# Substitutions in a minibinder against a Pseudomonadaceae SLT domain protein

The target was a transglycosylase SLT domain-containing protein from Pseudomonadaceae.

Target sequence: MVKSRAVIITAISVSIWAQSAQAAVPSAYQLIAQTTGVPPVVLYAVALQESGKTIHPKLHRPWPWTLNVAGKSYYYANQHKACTALHIALKAHNPKNIDVGIAQINWGWNPGIFASPCEALNPYKNLTAAGHLLRKHYRASGDWNVATGLYHHPAGGHIAARYQKSVAQRLNTLRYITTTQK

Starting binder sequence: MKKKTKKEYEELAEKLWKLQEKVVNSLVEFYKKLDNFKSEEEKEKAKKEVEELMKEYEKLLKEVEE

The predicted pose of the binder on its target:
Amino acid sequence: MVKSRAVIITAISVSIWAQSAQAAVPSAYQLIAQTTGVPPVVLYAVALQESGKTIHPKLHRPWPWTLNVAGKSYYYANQHKACTALHIALKAHNPKNIDVGIAQINWGWNPGIFASPCEALNPYKNLTAAGHLLRKHYRASGDWNVATGLYHHPAGGHIAARYQKSVAQRLNTLRYITTTQK
Amino acid sequence: MKKKTKKEYEELAEKLWKLQEKVVNSLVEFYKKLDNFKSEEEKEKAKKEVEELMKEYEKLLKEVEE
């Protein structure tokens, strides 16, 4: 057994042990992953990366009422407030600079996915779109880790690789917690 | 009217973030099931449960923000 793996286990146990292995991936992501053909841990790791707000170093949760407008993140208490802000942002900014919802779907690069801007904030529809996009990149690359990088930055390169590495670290943590030995 | 200690603020913030997870789970489950509820009574009950969680979230958020 590799010593580095034991060190990772210890760190994970200290930080997030209370979540238990069975509850490592919340049911929302398991439901969407089932219908989109994406591994649940991949979908959840992307959502954590995209809209997770850290109030405390050990606590990190994705949130549906989330916008990124020209590089700045905004968090809203409810859909109505987020939807109002989104309409204002779409009038004031290039739609390609606006990411929407729990999985931060870029509005300008993904025309036609949602019936309206406010629908993109719906976590069921947003995560479903994310799952379809991730599966598309998986079909192109054959690799779920690569797919996460391309999800974030379809042009690839350094930006996609950095995102992919960050998600891979989350995936290793999540998969270890939910590991079933054969 | 007392100012919260750092510890009290962190405990409220952790409670808020746990509630956020429940809200997301409830919203996804509700919308996934929207056209497949067994009855209008079951649908309305599920809708009210999500609304109650949202009210709890907004109340706790106000408490954190003062």

All structures and binding effects described here were predicted by computation, and none was measured in an experiment.

## 1. Val28→Met and Glu58→Arg

Combining Val28→Met in the binder's first helix with Glu58→Arg in its second made the modelled interaction far weaker than in the starting design, the first baseline. Val28 had nestled among the target's Ala28, Ile32, Pro123 and Tyr124, while Glu58 only grazed target Asn78. The mutant could not be placed reliably. Methionine may have crowded the hydrophobic patch, but either substitution could have been responsible.

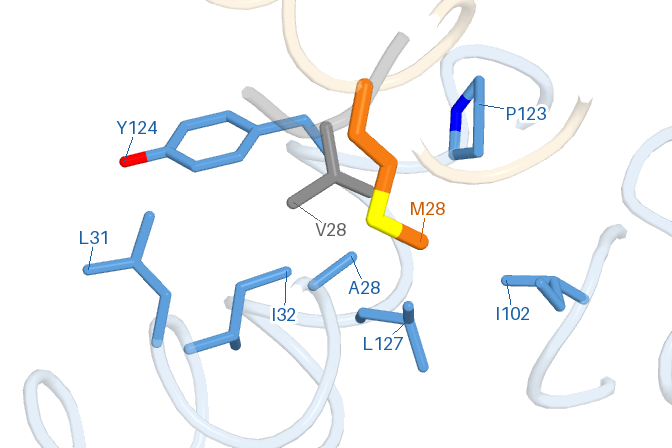
Val28→Met near target Ala28, Ile32, Pro123 and Tyr124, with the old side chain gray, the new one orange and target residues blue. These views use one predicted model apiece and draw its polar contacts as dashes; the discussion ignores those that don't recur across predictions.

## 2. Leu27→Met

With Leu27→Met in the first helix, the modelled interaction weakened. Both side chains lay against target Trp65 and Pro123, and binder Gln20 gained a hydrogen bond to the backbone of target Pro62. These contacts did not explain the decline. Leucine stayed.

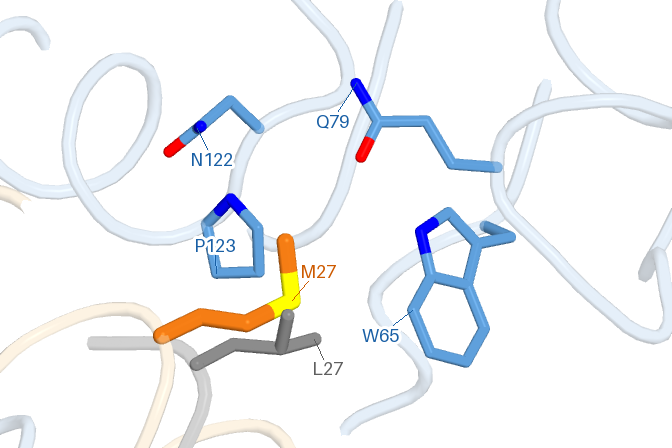
Leu27→Met beside target Trp65 and Pro123.

## 3. Glu21→Lys

Reversing a first-helix charge with Glu21→Lys left the modelled interaction essentially unchanged. Glutamate had touched target Pro26 and formed a salt bridge with target Arg61, whereas lysine merely brushed Pro26. The salt bridge appeared dispensable, although a new hydrogen bond from binder Gln20 to the target's Pro62 backbone may have compensated. The baseline was retained.

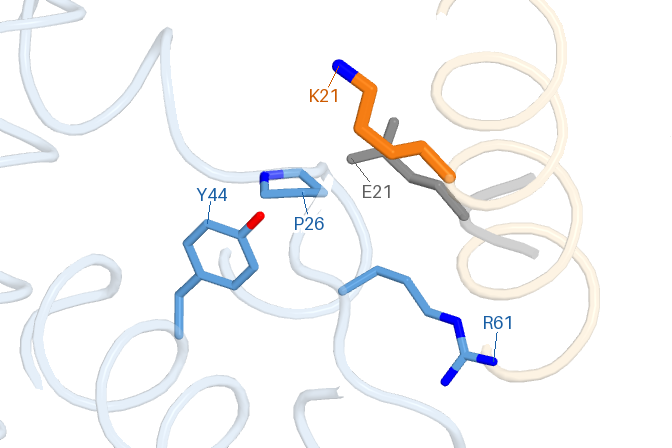
Glu21→Lys with target Pro26, Tyr44 and Arg61.

## 4. Asn25→Arg

Asn25→Arg, also in the first helix, gave a weaker modelled interaction and was dropped. Asparagine had hydrogen-bonded to the backbone of target Ala28. Arginine rested against target Ser27 and Ala28 and bonded to Ser27, but lost the backbone bond, suggesting that a short amide suited this spot better.

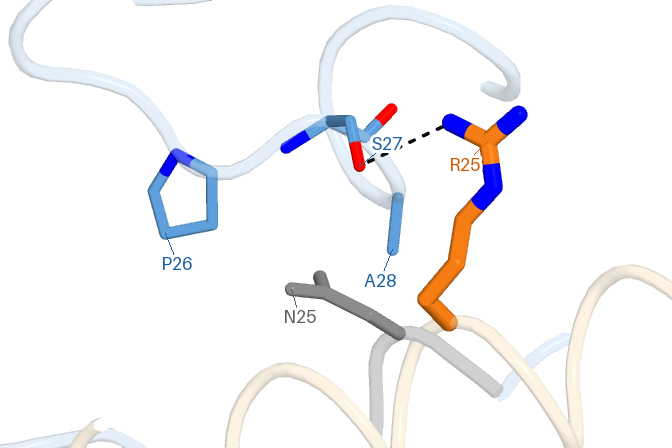
Asn25→Arg next to target Pro26, Ser27 and Ala28.

## 5. Glu10→Leu and Asp35→Gln

The modelled interaction grew stronger when Glu10→Leu in the first helix was paired with Asp35→Gln in the binder's loop. Glutamate had scarcely reached His56, on a target strand, while leucine settled against it. Neither residue at binder position 35 made lasting target contact. A nonpolar surface against the histidine ring was a plausible explanation, though the pair did not separate the two effects. This mutant became the baseline.

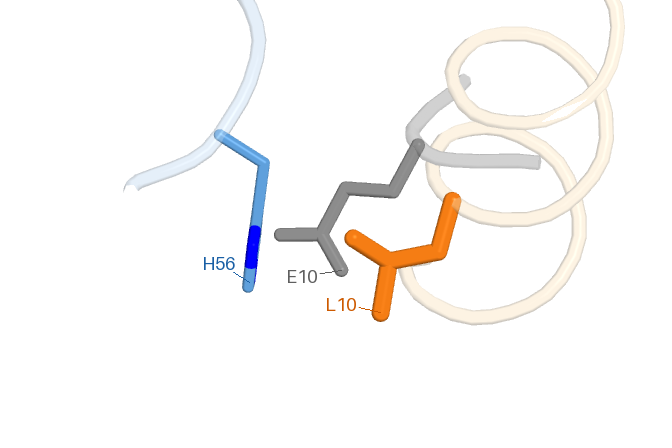
Glu10→Leu beside target His56.

## 6. Glu58→Met

Glu58→Met in the second helix weakened the modelled interaction. In the new baseline, glutamate touched target Ala77 and hydrogen-bonded to target Asn78. Methionine kept only the Ala77 contact, and binder Val24, Leu27 and Tyr31 lost touch with target Ile102, Pro123 and Tyr124, respectively. The polar link may have helped seat the whole binder, and glutamate was kept.

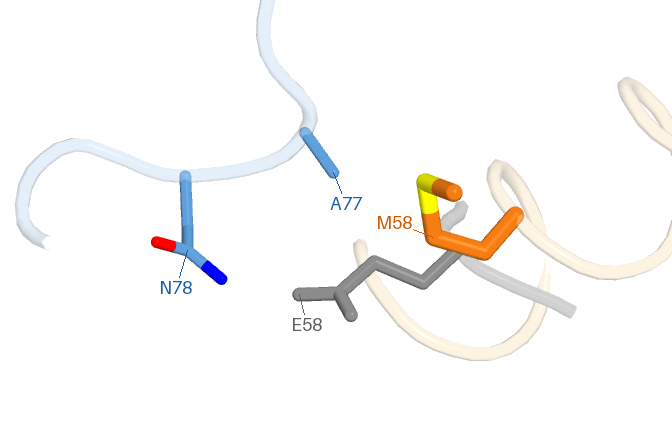
Glu58→Met at target Ala77 and Asn78.

## 7. Asn25→Ala

A much weaker modelled interaction followed Asn25→Ala. The baseline asparagine bonded to both target Ser27 and the Ala28 backbone, which alanine's methyl group could not do. Binder Glu21 also lost its salt bridge, and binder Trp17 its contact with target His60, despite gains at binder Tyr9 and Gln20. As with arginine, the missing Ala28 backbone bond was a likely cause. Asparagine remained.

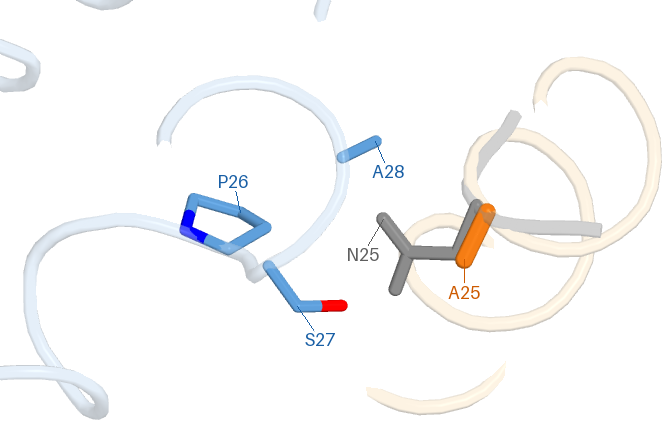
Asn25→Ala alongside target Pro26, Ser27 and Ala28.

## 8. Glu21→Trp

Glu21→Trp sharply weakened the modelled interaction and was discarded. Glutamate had sat against target Pro26 and Arg61, but the mutant yielded no dependable binding arrangement. Since lysine had been tolerated, the rigid bulk of tryptophan seemed a likelier problem than the lost negative charge.

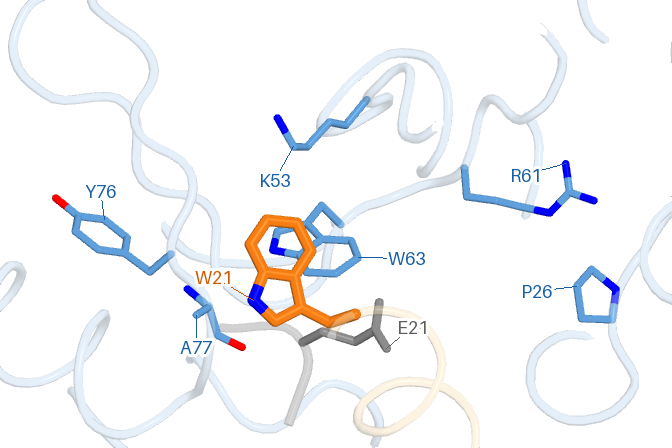
Glu21→Trp with target Pro26, Lys53, Arg61 and Trp63.

## 9. Leu10→Lys

After Leu10→Lys, the modelled interaction was weaker. Leucine had leaned on target His56, whereas lysine found no consistent partner. Charged side chains of both signs had now engaged the histidine poorly, supporting a preference for a hydrophobic residue here. The baseline kept leucine.

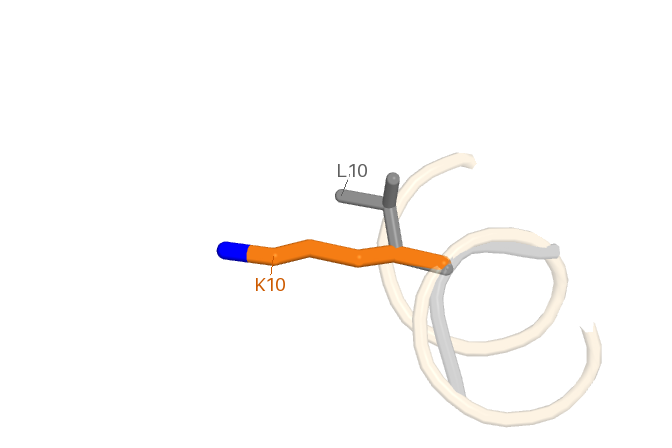
Leu10→Lys, with the old binder superimposed on the new pose and no target residue near enough to draw.

## 10. Tyr9→His

Tyr9→His, early in the first helix, strengthened the modelled interaction. Tyrosine had only skimmed target Ile55, and histidine made no persistent contact. However, binder Ala13 now met target His56, and binder Glu14 met target Leu59. The benefit was probably indirect, with the smaller ring perhaps letting the helix settle against the target's strands. The mutant took over as the baseline.

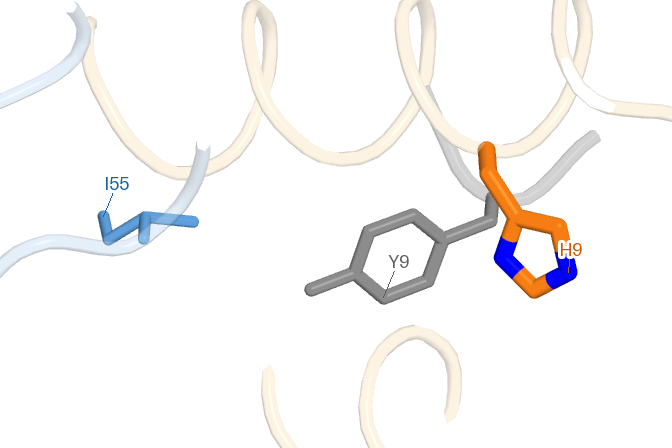
Tyr9→His near target Ile55.

## 11. Glu21→Phe

The modelled interaction became far weaker with Glu21→Phe, which was set aside. In this baseline, glutamate contacted only target Pro26, yet replacing it left the binder's placement uncertain. Phenylalanine thus echoed tryptophan, suggesting that the site accepted flexible polar side chains but not aromatic rings.

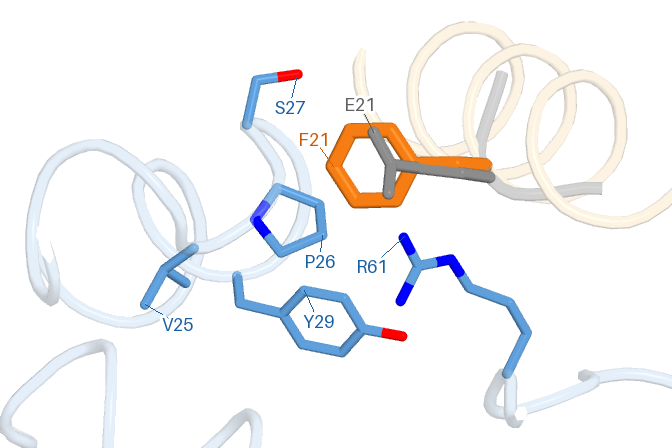
Glu21→Phe, overlaid on the earlier design's pose, near target Pro26, Ser27, Tyr29 and Arg61.

## 12. Val28→Ile and Leu61→Met

Together, Val28→Ile in the first helix and Leu61→Met in the second greatly weakened the modelled interaction. Isoleucine kept valine's contacts with target Ala28, Pro123 and Tyr124, but traded Ile32 for Tyr29 and Leu127. Methionine lost leucine's hold on target Ala77. Binder Met54 gained target Trp63, while binder Glu14, Trp17 and Val24 each lost an interaction. These scattered changes suggested a shifted fit that could not be assigned to either substitution. Neither was kept.

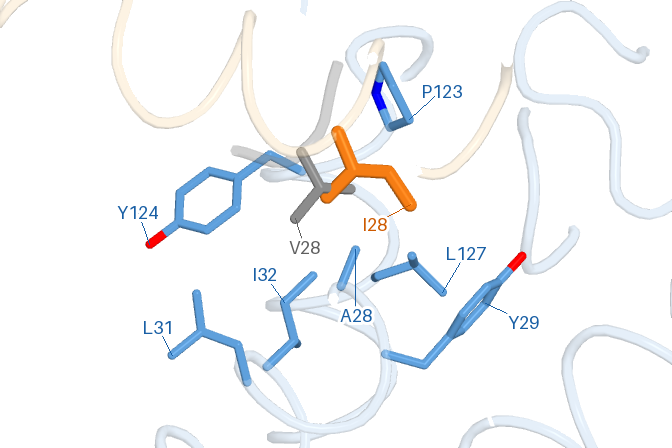
Val28→Ile among target Ala28, Tyr29, Ile32, Pro123, Tyr124 and Leu127.

## 13. Glu14→Leu and Val28→Pro

The first-helix pair Glu14→Leu and Val28→Pro left the modelled interaction much weaker. Glu14 had rested on target Leu59 and Val28 in the hydrophobic patch around target Ile32, but no trustworthy complex emerged for the mutant. Proline lacks the backbone amide hydrogen that a helix needs, making it the likelier cause, although it was not tested alone. The baseline stood.

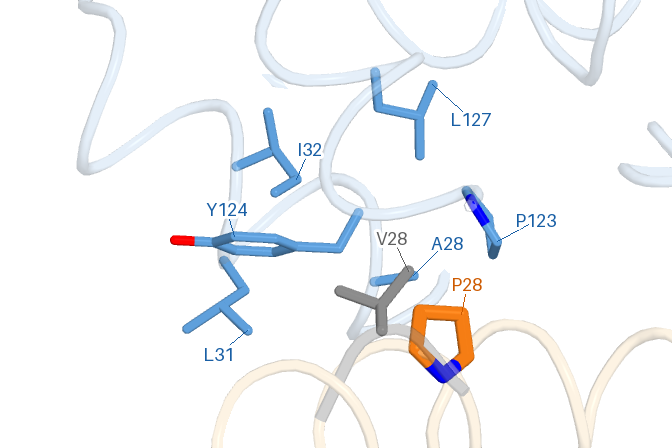
Val28→Pro, superimposed on the earlier design's pose, with target Ala28, Ile32, Pro123 and Tyr124.

## 14. Trp17→Ala

Trp17→Ala in the first helix made little difference to the modelled interaction. Tryptophan had covered target Ile55, Leu59, His60 and Arg61 and bonded to the His60 backbone, while alanine touched only Arg61. Binder Glu14 also lost target Leu59. A new hydrogen bond from binder Tyr57 to target Lys53 may have offset these losses, or the tryptophan may have contributed less than its footprint implied. With no gain, it stayed.

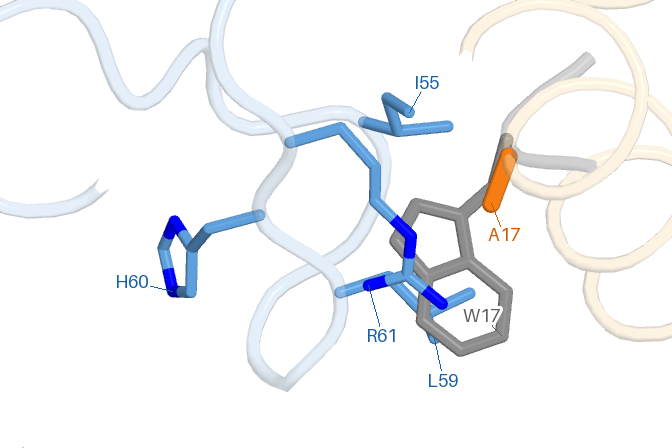
Trp17→Ala facing target Ile55, Leu59, His60 and Arg61.

## 15. Tyr31→Leu

Tyr31→Leu, late in the first helix, produced a far weaker modelled interaction. Tyrosine had lain against target Asn122 and Tyr124, and without it the binder had no well-defined position. Leucine probably could not replace the ring's reach and flat surface, though the hydroxyl may also have mattered. Tyrosine was retained.

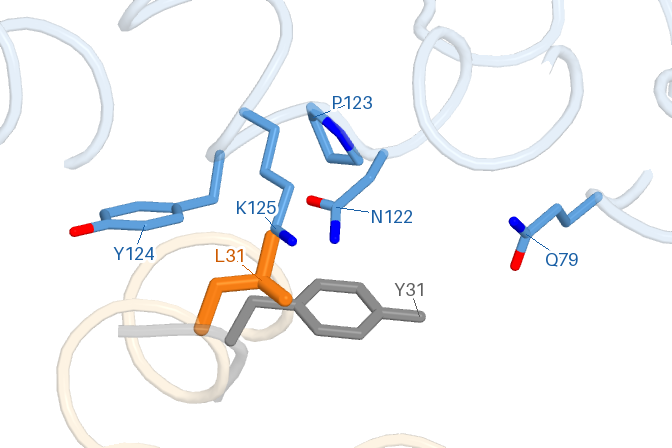
Tyr31→Leu, overlaid on the earlier design's pose, beside target Asn122, Pro123 and Tyr124.

## 16. Leu27→Met

Introduced into the current baseline, Leu27→Met made the modelled interaction stronger and was kept. Methionine again shared leucine's partners, target Trp65 and Pro123. Binder Trp17 gained target Lys53 and Trp63 but lost its backbone bond to His60, binder Gln20 moved from target Trp63 to Pro64, and binder Ala13 left target His56. The same substitution had weakened the starting design's predicted binding, so flexible methionine perhaps helped only once the other substitutions had adjusted the helix's seating.

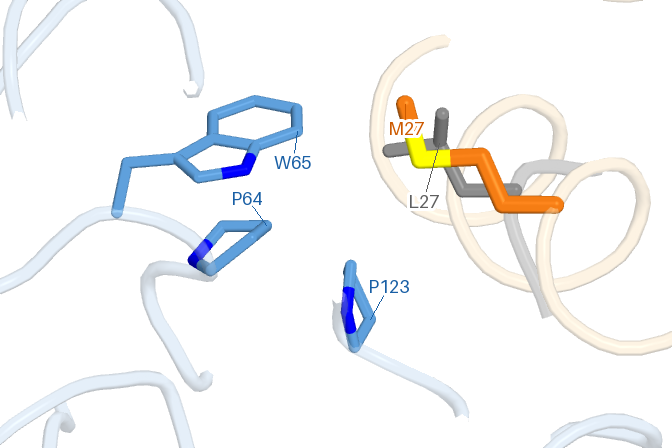
Leu27→Met with target Pro64, Trp65 and Pro123.

## What the predictions favored

The best design carried Tyr9→His, Glu10→Leu, Leu27→Met and Asp35→Gln. Its interface was predicted with confidence, and its modelled interaction was far stronger than that of the starting design.

Final binder sequence: MKKKTKKEHLELAEKLWKLQEKVVNSMVEFYKKLQNFKSEEEKEKAKKEVEELMKEYEKLLKEVEE

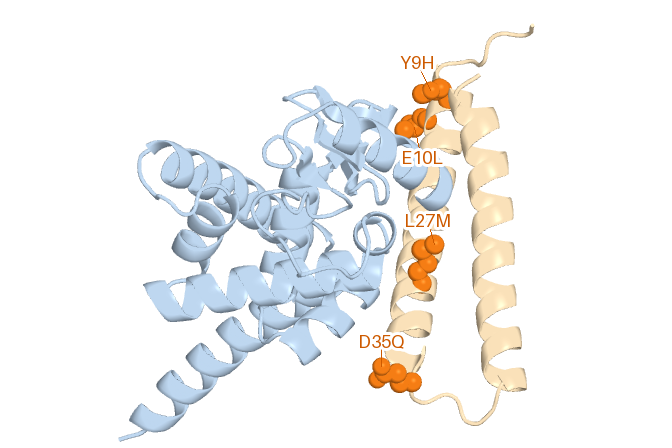
The whole final complex, with the target pale blue, the binder pale orange and side chains that differ from the start as orange spheres.

The predictions favored a first helix with a short amide, Asn25, bonding to target Ser27 and the Ala28 backbone, and an aromatic Tyr31 against target Asn122 and Tyr124. Between them, compact Val28 occupied the hydrophobic patch around target Ile32. Its replacements all fared badly, though always alongside another substitution. Binder position 27 offered a nonpolar side chain to target Trp65 and Pro123, with methionine preferred only in the later background.

Elsewhere, the models favored hydrophobic Leu10 against target His56, histidine over tyrosine at binder position 9, and a hydrogen-bonding Glu58 toward target Asn78. Neither the large ring of binder Trp17 nor the salt bridge from binder Glu21 appeared essential. On the binder, the predictions argued against aromatic rings at position 21, charge at 10, arginine or alanine at 25, leucine at 31, methionine at 58 and, more tentatively, proline within the first helix.